The starting design is a 67-residue helical minibinder that lays its second and third helices against an NAD(P)-binding protein from Agaricomycetes.

Target sequence: MGLLYSLWTESFPPSSHFSAGDIPDLAGKVVIVTGANTGIGRATAKELLEHNAKVYIASRNADKAVEAIKELKTETGKDAIFLCLDLADLTSVKSAAEEFLGKEKELHILFNNAGVMFPPINQLTAQGYDLTFGTNVLGHFYFTELLIPALLAGAKSSPDKKARVVNTSSSMSLLARSIDFSTLSDGRARKKKGQTMLYCQSKLGNVLFANELARRFGDEGIISTSLNPGNINSELKRNLSRIEARLLELILYTPAYGAITQLWAGTSSEGIALNGKYLIPWARIGAGNKVGLDSVLAGELWKWLEEQVAKV

Starting binder: DDELEEIAEEVKEIFEEHPDDNEDAFDSIDELYESSDDDKAAVVIYEAFMEEKPKQQEEVFKRKKKK

The two are predicted to dock like this:
């Protein structure tokens, strides 16, 4: 596999074999979608509601969440539930998980969909981590880790004995060669790496995290996947960069298209067989970055992530 | 800087040399990527690929619009 082959196959997909109409009835399933106020996350939440799932939209901005819930109610006739979650603040992550666990014993599908792309370099998480990696990877790791008891309970209660964790990555994960741990906190190395490479690194981190989760919990019934949702017109492009300018010159797909692959992973009967896979537009298995298959690096990342959250 | 600019130019040249043969172009670019120690080589290659590949897709699309 080469870089360009993967970029080409992920960027210029054939038509999808999976569509919203193929989603089974999700009555009785409890689902969380992070970053669901807009874009791909909201499109995902919409389809889940239309198929009778109990949907939590987990996001940091309460006003935007109220607006999204109203719009989803108008579109679907169903009520989503707000869960206040700031992935850039580990104490907020802990509080959100505790609130959810106070309301629900079981979680069947977790869509780790939220992300930031190209924030100003001077912005950090509440605990001082690189904002991009801290939000996209560390925040989602801690949220997922805290919810593992509910995921295991959801797996036990499901007819197929599975729960699913669906981790949004990007084709930009193909552009990182490793995880440079020295760039994950503030400092000269982080600033030298720059906003673009910090994002590419974080999306590779999503793949490594998804694969390590798959290895650690697959036998216990948690299916973990990572995916590129496609080149999607979304609000993640609010921060300027050369790569963002290049994306604007492309024909971008709608958020409804961006939801296809993650809904396939999270809801379809085929999704049961996808543990540890990297998925690409549309509803297909991709080769991904060879580094994403490096179990030593994935284990090192997991250990680092555990060390960061141990003192929260 | 100078190495990254040379990489970008080589990507453009490789696509010019292989206008209808993506497999050979991809192999040549993969070798270019693997020969660089610069962490940012992949981003430079990506930017050049996206600039050249949309142009090639437009021309293929125009030929297919004959129907």
């Amino acid at each position: 596999m080469g870089l360009l082959y993967s970029l080409w196959t992920e960027s210029f997909p054939p038509s999808s074999h999976f569509s919203a109409g193929d989603i089974p009835d999700l009555a009785g399933k409890v689902v969380i979608v992070t970053g669901a106020n807009t874009g791909i996350g909201r499109a995902t939440a919409k389809e889940l509601l239309e198929h009778n799932a109990k949907v939590y939209i987990a996001s940091r901005n309460a006003d935007k969440a109220v607006e999204a819930i109203k719009e989803l109610k108008t579109e679907t006739g169903k009520d989503a539930i707000f869960l206040c979650l700031d992935l850039a603040d580990l104490t907020s992550v802990k509080s959100a998980a505790e609130e959810f666990l106070g309301k629900e014993k079981e979680l069947h599908i977790l869509f780790n969909n939220a992300g930031v792309m190209f924030p100003p370099i001077n912005q950090l998480t509440a605990q001082g981590y690189d904002l991009t990696f801290g939000t996209n990877v560390l925040g989602h790791f801690y949220f997922t880790e805290l919810l593992i008891p509910a995921l295991l309970a959801g797996a036990k209660s499901s007819p197929d004995k599975k729960a699913r964790v669906v981790n949004t990555s990007s084709s930009m994960s193909l552009l990182a060669r490793s995880i440079d741990f020295s760039t994950l906190s503030d400092g000269r190395a982080r600033k030298k790496k720059g906003q673009t490479m910090l994002y590419c690194q974080s999306k590779l981190g999503n793949v490594l995290f998804a694969n390590e989760l798959a290895r650690r919990f697959g036998d216990e019934g948690i299916i973990s996947t990572s995916l590129n949702p496609g080149n999607i017109n979304s609000e993640l492009k609010r921060n300027l960069s050369r790569i963002e300018a290049r994306l604007l010159e492309l024909i971008l797909y709608t958020p409804a298209y961006g939801a296809i692959t993650q809904l396939w992973a999270g809801t379809s009967s085929e999704g049961i067989a996808l543990n540890g896979k990297y998925l690409i537009p549309w509803a297909r298995i991709g080769a991904g970055n060879k580094v994403g298959l490096d179990s030593v690096l994935a284990g090192e990342l997991w250990k680092w992530l555990e060390e960061q959250v141990a003192k929260v | 800087d100078d190495e990254l600019e040379e990489i970008a130019e080589e990507v453009k040249e490789i696509f010019e040399e292989h206008p209808d043969d993506n497999e050979d172009a991809f192999d040549s670019i993969d070798e270019l990527y693997e020969s660089s120690d610069d962490d940012k080589a992949a981003v430079v290659i990506y930017e050049a690929f996206m600039e050249e590949k949309p142009k090639q897709q437009e021309e293929v699309f125009k030929r297919k619009k004959k129907k």

All structures and outcomes described here are computed predictions, and none has been measured.

The binder's F26, I29, Y46 and F49 cover a hydrophobic patch formed mainly by the target's L4, Y5, L7, W8 and F12, while binder D30 hydrogen-bonds to the backbone of target L3. Nearby, binder Y33 and S36 hold target R177, binder A42 and V43 rest against target L175, T196 and M197, and binder D39 forms a salt bridge with target K193. Each round makes substitutions in the baseline, the best binder so far.

## Round 1: D38N

The predicted affinity of the D38N variant comes out about even with the starting design, which remains the baseline. This loop residue only grazes target R177, whether as an acid or an amide, so its charge seems to matter little. Binder Y33 loses a hydrogen bond to that arginine at no evident cost.

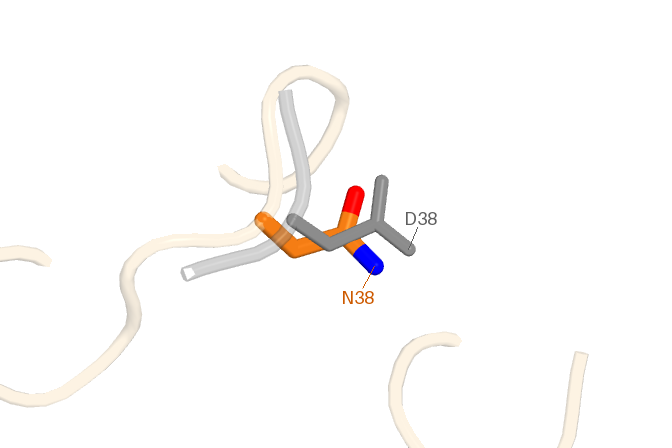
D38N, with the old side chain in gray and the new one in orange; target residues, blue in the other close-ups, are too distant to be drawn. Only one of the repeated predictions is pictured each time, with dashes for its possible hydrogen bonds; the description keeps to bonds found in a majority of the models.

## Round 2: Y33F

When Y33F is applied, binding is expected to weaken, and the substitution is dropped. On helix 2, Y33 lies against target L3 and R177 and hydrogen-bonds to the arginine through both backbone and side chain. Phenylalanine lacks only the hydroxyl, which suggests that this group helps, although the variant cannot be placed reliably enough to show how.

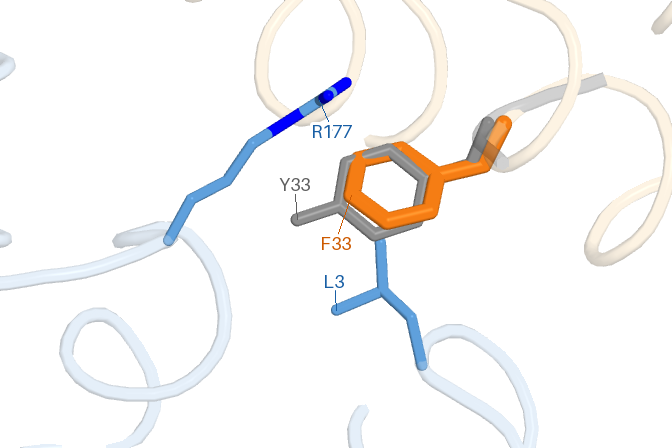
Y33F beside target L3 and R177.

## Round 3: F26L + A41Q

Per the model, F26L + A41Q probably impairs recognition of the target, so the baseline stands. Binder F26 reaches from helix 2 across target L4, Y5 and W8, whereas A41 on helix 3 just brushes target R177. Leucine may cover that aromatic patch less well than a ring does, but the new pose is uncertain and the glutamine could share the blame.

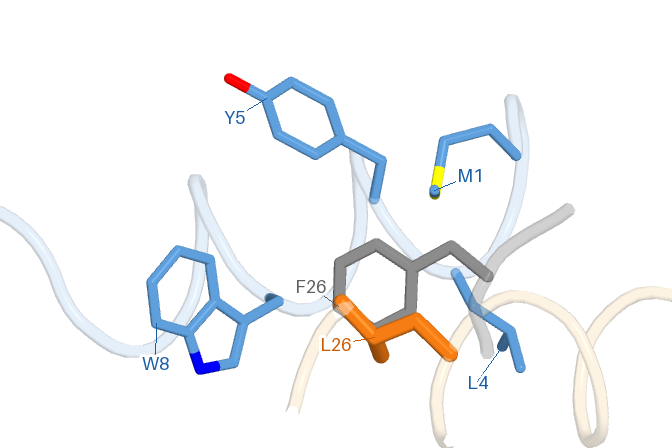
F26L with target M1, L4, Y5 and W8.

## Round 4: E47I + M50F

E47I + M50F makes the design bind worse in the prediction and is not kept. Neither helix 3 residue has a consistent target contact in the baseline, and the variant has no dependable pose, so contacts do not explain the loss.

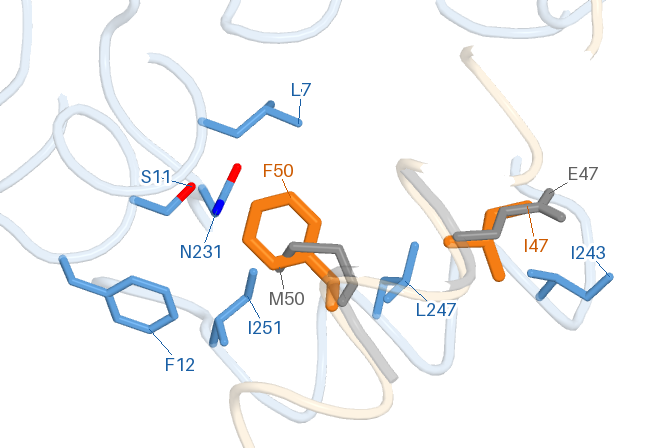
M50F and E47I amid target L7, S11, F12, N231, I243, L247 and I251.

## Round 5: F15Y + D38W

With F15Y + D38W installed, the design is predicted to be an inferior binder, and the baseline is unchanged. Binder F15, on helix 1, only skims target L4, as D38 does target R177. Both replacements add bulk at the rim of the interface and might crowd it, though there is no trustworthy pose to confirm this.

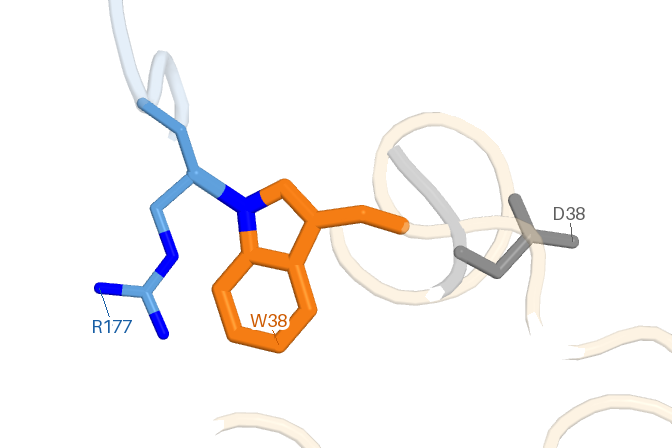
D38W next to target R177.

## Round 6: Y33K

Set against the baseline, the computed affinity of Y33K comes out far behind, and the tyrosine stays. The variant's placement is unresolved, but lysine removes both the ring that met target L3 and R177 and its hydroxyl, and would put a positive charge near the arginine. Since phenylalanine costs less here, the ring and the hydroxyl probably both contribute.

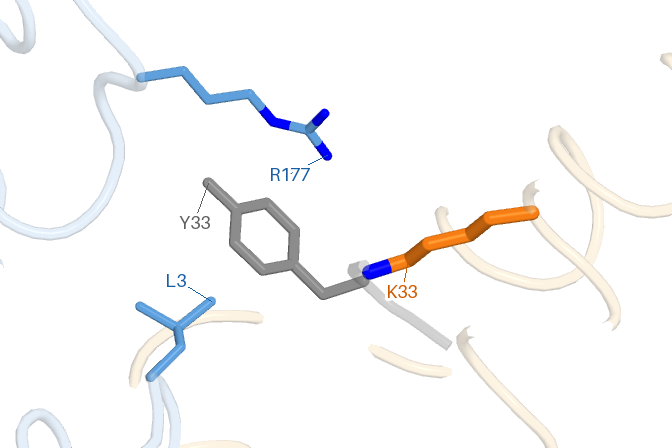
Y33K laid onto the earlier design's pose, with target L3 and R177.

## Round 7: S35E + D39E

When S35E + D39E is applied, modelled binding strengthens, and this becomes the baseline. In the loop before helix 3, E39 keeps the salt bridge to target K193 and now also leans on target M197, plausibly thanks to its extra methylene. Binder position 35, on helix 2, makes no lasting contact before or after. D39E is the likelier contributor, but it is not tested alone.

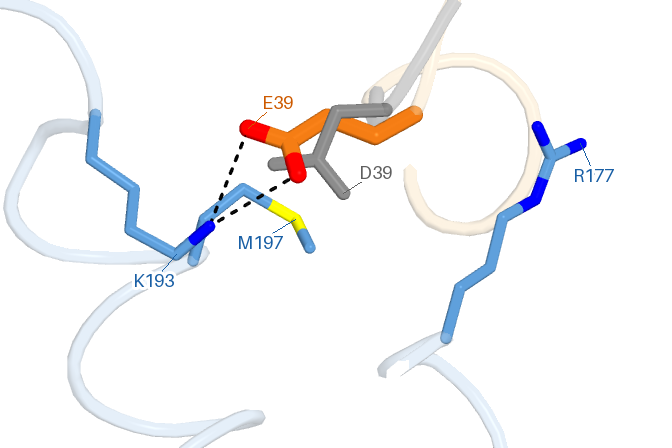
D39E with target R177, K193 and M197.

## Round 8: F15L

According to the model, F15L probably impairs recognition, so F15 is retained. Leucine gives up the ring's light touch on target L4, while binder D21 gains a contact with target W8. These small changes hardly explain the result; the phenylalanine may instead help support the binder's own fold.

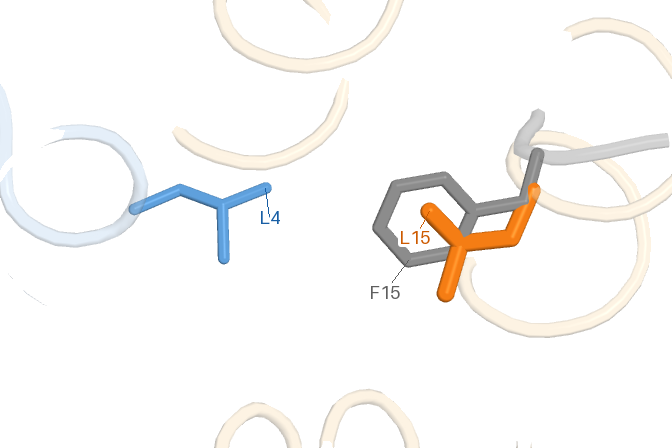
F15L near target L4.

## Round 9: P54I

P54I makes the design bind better in the prediction and is carried forward. The proline in helix 3 touched target F12 and I251, whereas isoleucine settles among target I243, L247, L248 and I251. A branched aliphatic side chain suits that greasy surface, and removing a proline may also regularize the helix. Elsewhere, binder Y46, E47 and M50 pick up contacts with target L240, R242 and F12, respectively.

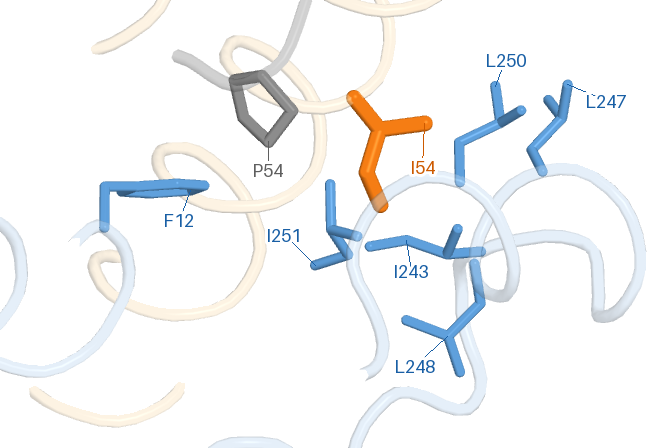
P54I with target F12, I243, L247, L248, L250 and I251.

## Round 10: F26M + D38I + E39T + E58D

With F26M + D38I + E39T + E58D installed, the design is expected to be a far inferior binder and is set aside. F26M removes the ring from target L4, Y5 and W8, and E39T removes the charge that paired with target K193. E58D shortens a side chain resting on target L250, while D38I puts a hydrophobic group near target R177. The first two look the most costly, but their shares cannot be separated and no reliable pose emerges.

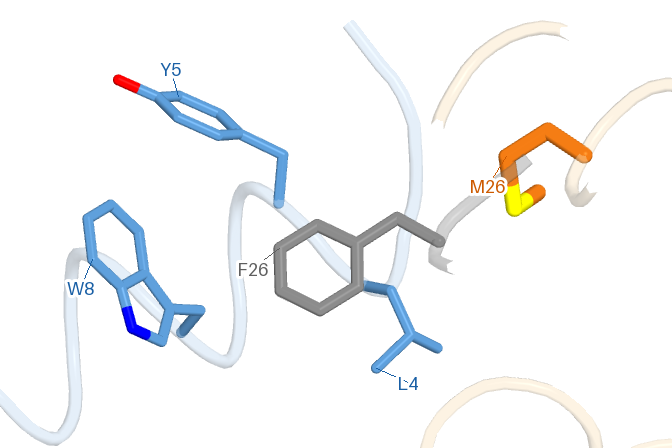
F26M superimposed on the earlier design's pose, with target L4, Y5 and W8.

## Round 11: V43T + Y46N

The predicted affinity of V43T + Y46N falls far behind the baseline, and neither substitution is kept. On helix 3, V43 sits against target T196, and Y46 spans target L7, L175 and L240. Threonine adds polarity, and asparagine offers those leucines a small amide in place of a broad ring. Lost hydrophobic packing is a reasonable inference, though the variant's contacts are uncertain.

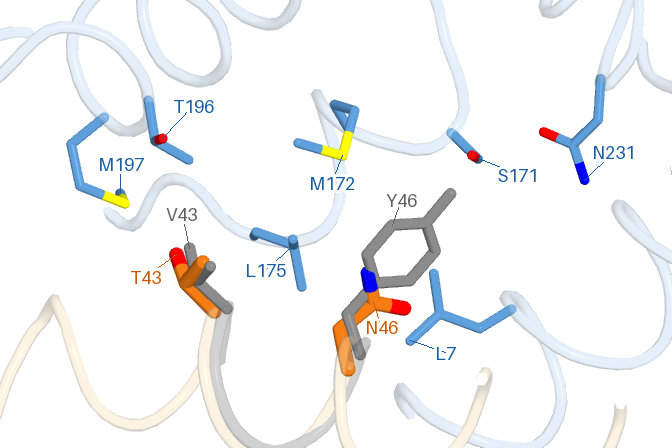
Y46N and V43T with target L7, S171, M172, L175, T196, M197 and N231.

## Round 12: I7L + K40N + A42G + Q57K

When I7L + K40N + A42G + Q57K is applied, binding is predicted to strengthen, and all four enter the baseline. Binder Q57 had no persistent contact in the previous baseline, but K57 lies along target F12, L250 and I251, presumably using the aliphatic part of its side chain.

The other helix 3 substitutions give up contacts. N40 loses the lysine's hydrogen bond to the backbone of target K192 and most of its contact with target M197. G42 only brushes target L3 and L175, where alanine packed against the latter. Binder E39 also slips off target M197, and binder position 7, on helix 1, has no regular target contact either way. K57 is the visible gain, but the credit belongs to the set.

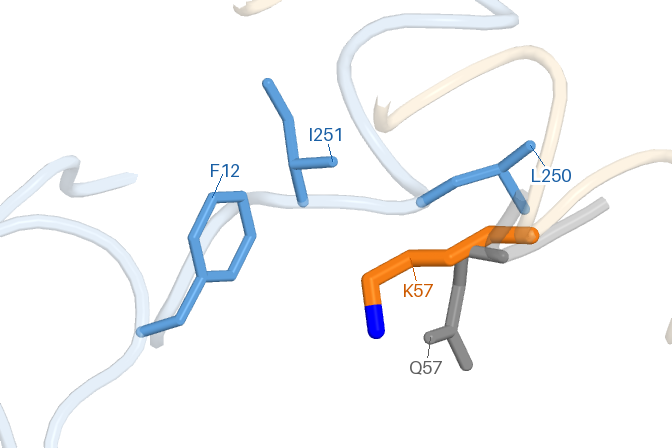
Q57K with target F12, L250 and I251.

## Round 13: I29T + D38S

Per the model, I29T + D38S probably impairs recognition severely, and the baseline holds. On helix 2, I29 presses against target L4, and threonine is a smaller, more polar partner for that leucine. Because D38 only grazes target R177 and tolerated asparagine, suspicion falls on I29T. Serine is not tested alone, however, and the variant cannot be positioned with confidence.

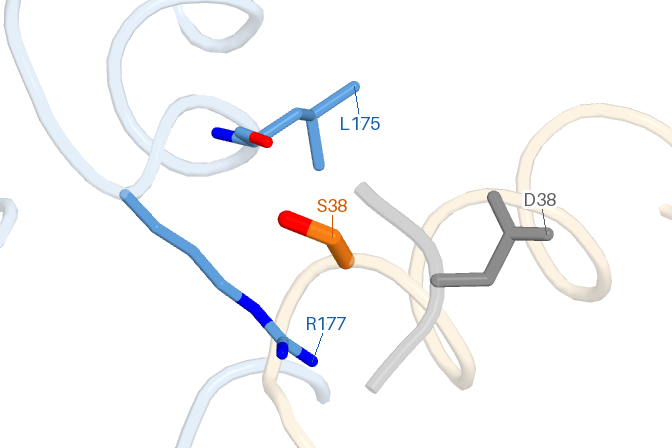
D38S laid onto the earlier design's pose, with target L175 and R177.

## Round 14: D38N + E58K

D38N + E58K makes little difference to predicted binding and is not adopted. N38 stays at the fringe of target R177, and K58 on helix 3 rests on target L247 as the glutamate did. That contact probably relies on the methylenes both side chains share, which would explain why the charge can be reversed. Binder K57 loses its contact with target F12 without apparent penalty.

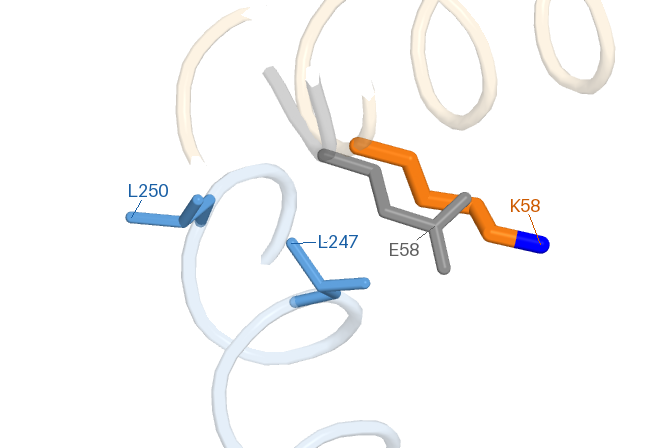
E58K beside target L247 and L250.

## Round 15: F49L + E58K

With F49L + E58K installed, the design is modelled as a roughly equivalent binder, so the baseline stays. On helix 3, L49 still meets target L4, L7 and W8 but no longer reaches F12, and binder K58 only skims target L247. Binder D21 loses its hydrogen bond to target W8, and binder K57 leaves target F12. New contacts may compensate: binder I45 meets target L4, binder Y46 hydrogen-bonds to target N231, and K57 bonds to the backbone of target L250.

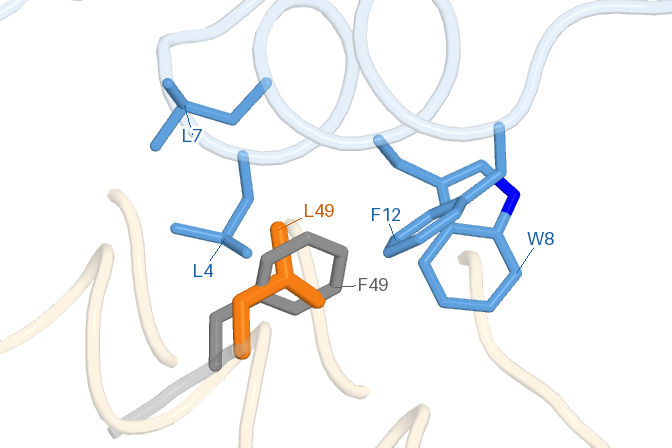
F49L with target L4, L7, W8 and F12.

## The resulting design

The best design is the one from round 12, carrying I7L + S35E + D39E + K40N + A42G + P54I + Q57K. It is predicted to bind far better than the start, with a confidently modelled interface.

Final binder: DDELEELAEEVKEIFEEHPDDNEDAFDSIDELYEESDDENAGVVIYEAFMEEKIKQKEEVFKRKKKK

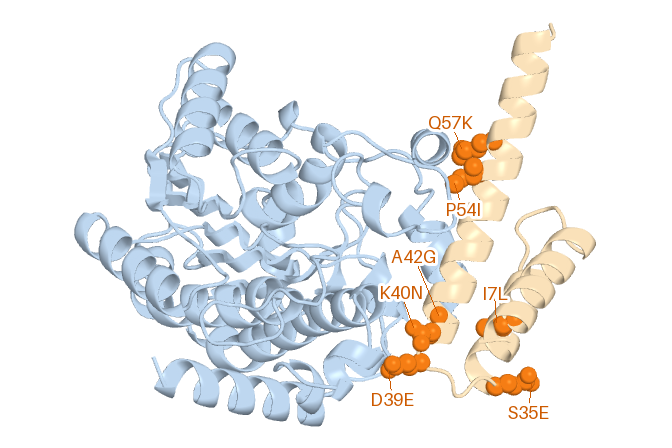
The whole final complex, with the target in pale blue, the binder in pale orange and the side chains that differ from the start as orange spheres.

## What this target wants

The predictions favor hydrophobic cover for the target's N-terminal helix and nearby L175, supplied by binder F26, I29, V43, Y46 and F49. Aromatic rings at 26 and 46 and branched aliphatic side chains at 29 and 43 look safest, although that evidence comes from combined substitutions. Position 49 appears to accept leucine.

Around this core, they favor tyrosine at binder position 33 for target R177, and an acid at 39, probably glutamate, for target K193. The final binder also keeps hydrogen bonds from D30 to the target's N-terminal backbone and from the S36 backbone to target R177. The clearest single gain is isoleucine at 54, which extends the interface across target I243, L247, L248 and I251, and a long side chain such as lysine at 57 may add to it.

Charge seems to matter little at binder positions 38 and 58. The predictions argue against shrinking F15, removing the hydroxyl or ring of Y33, putting smaller or polar residues into the hydrophobic contact face, and assuming that extra bulk at the rim will help.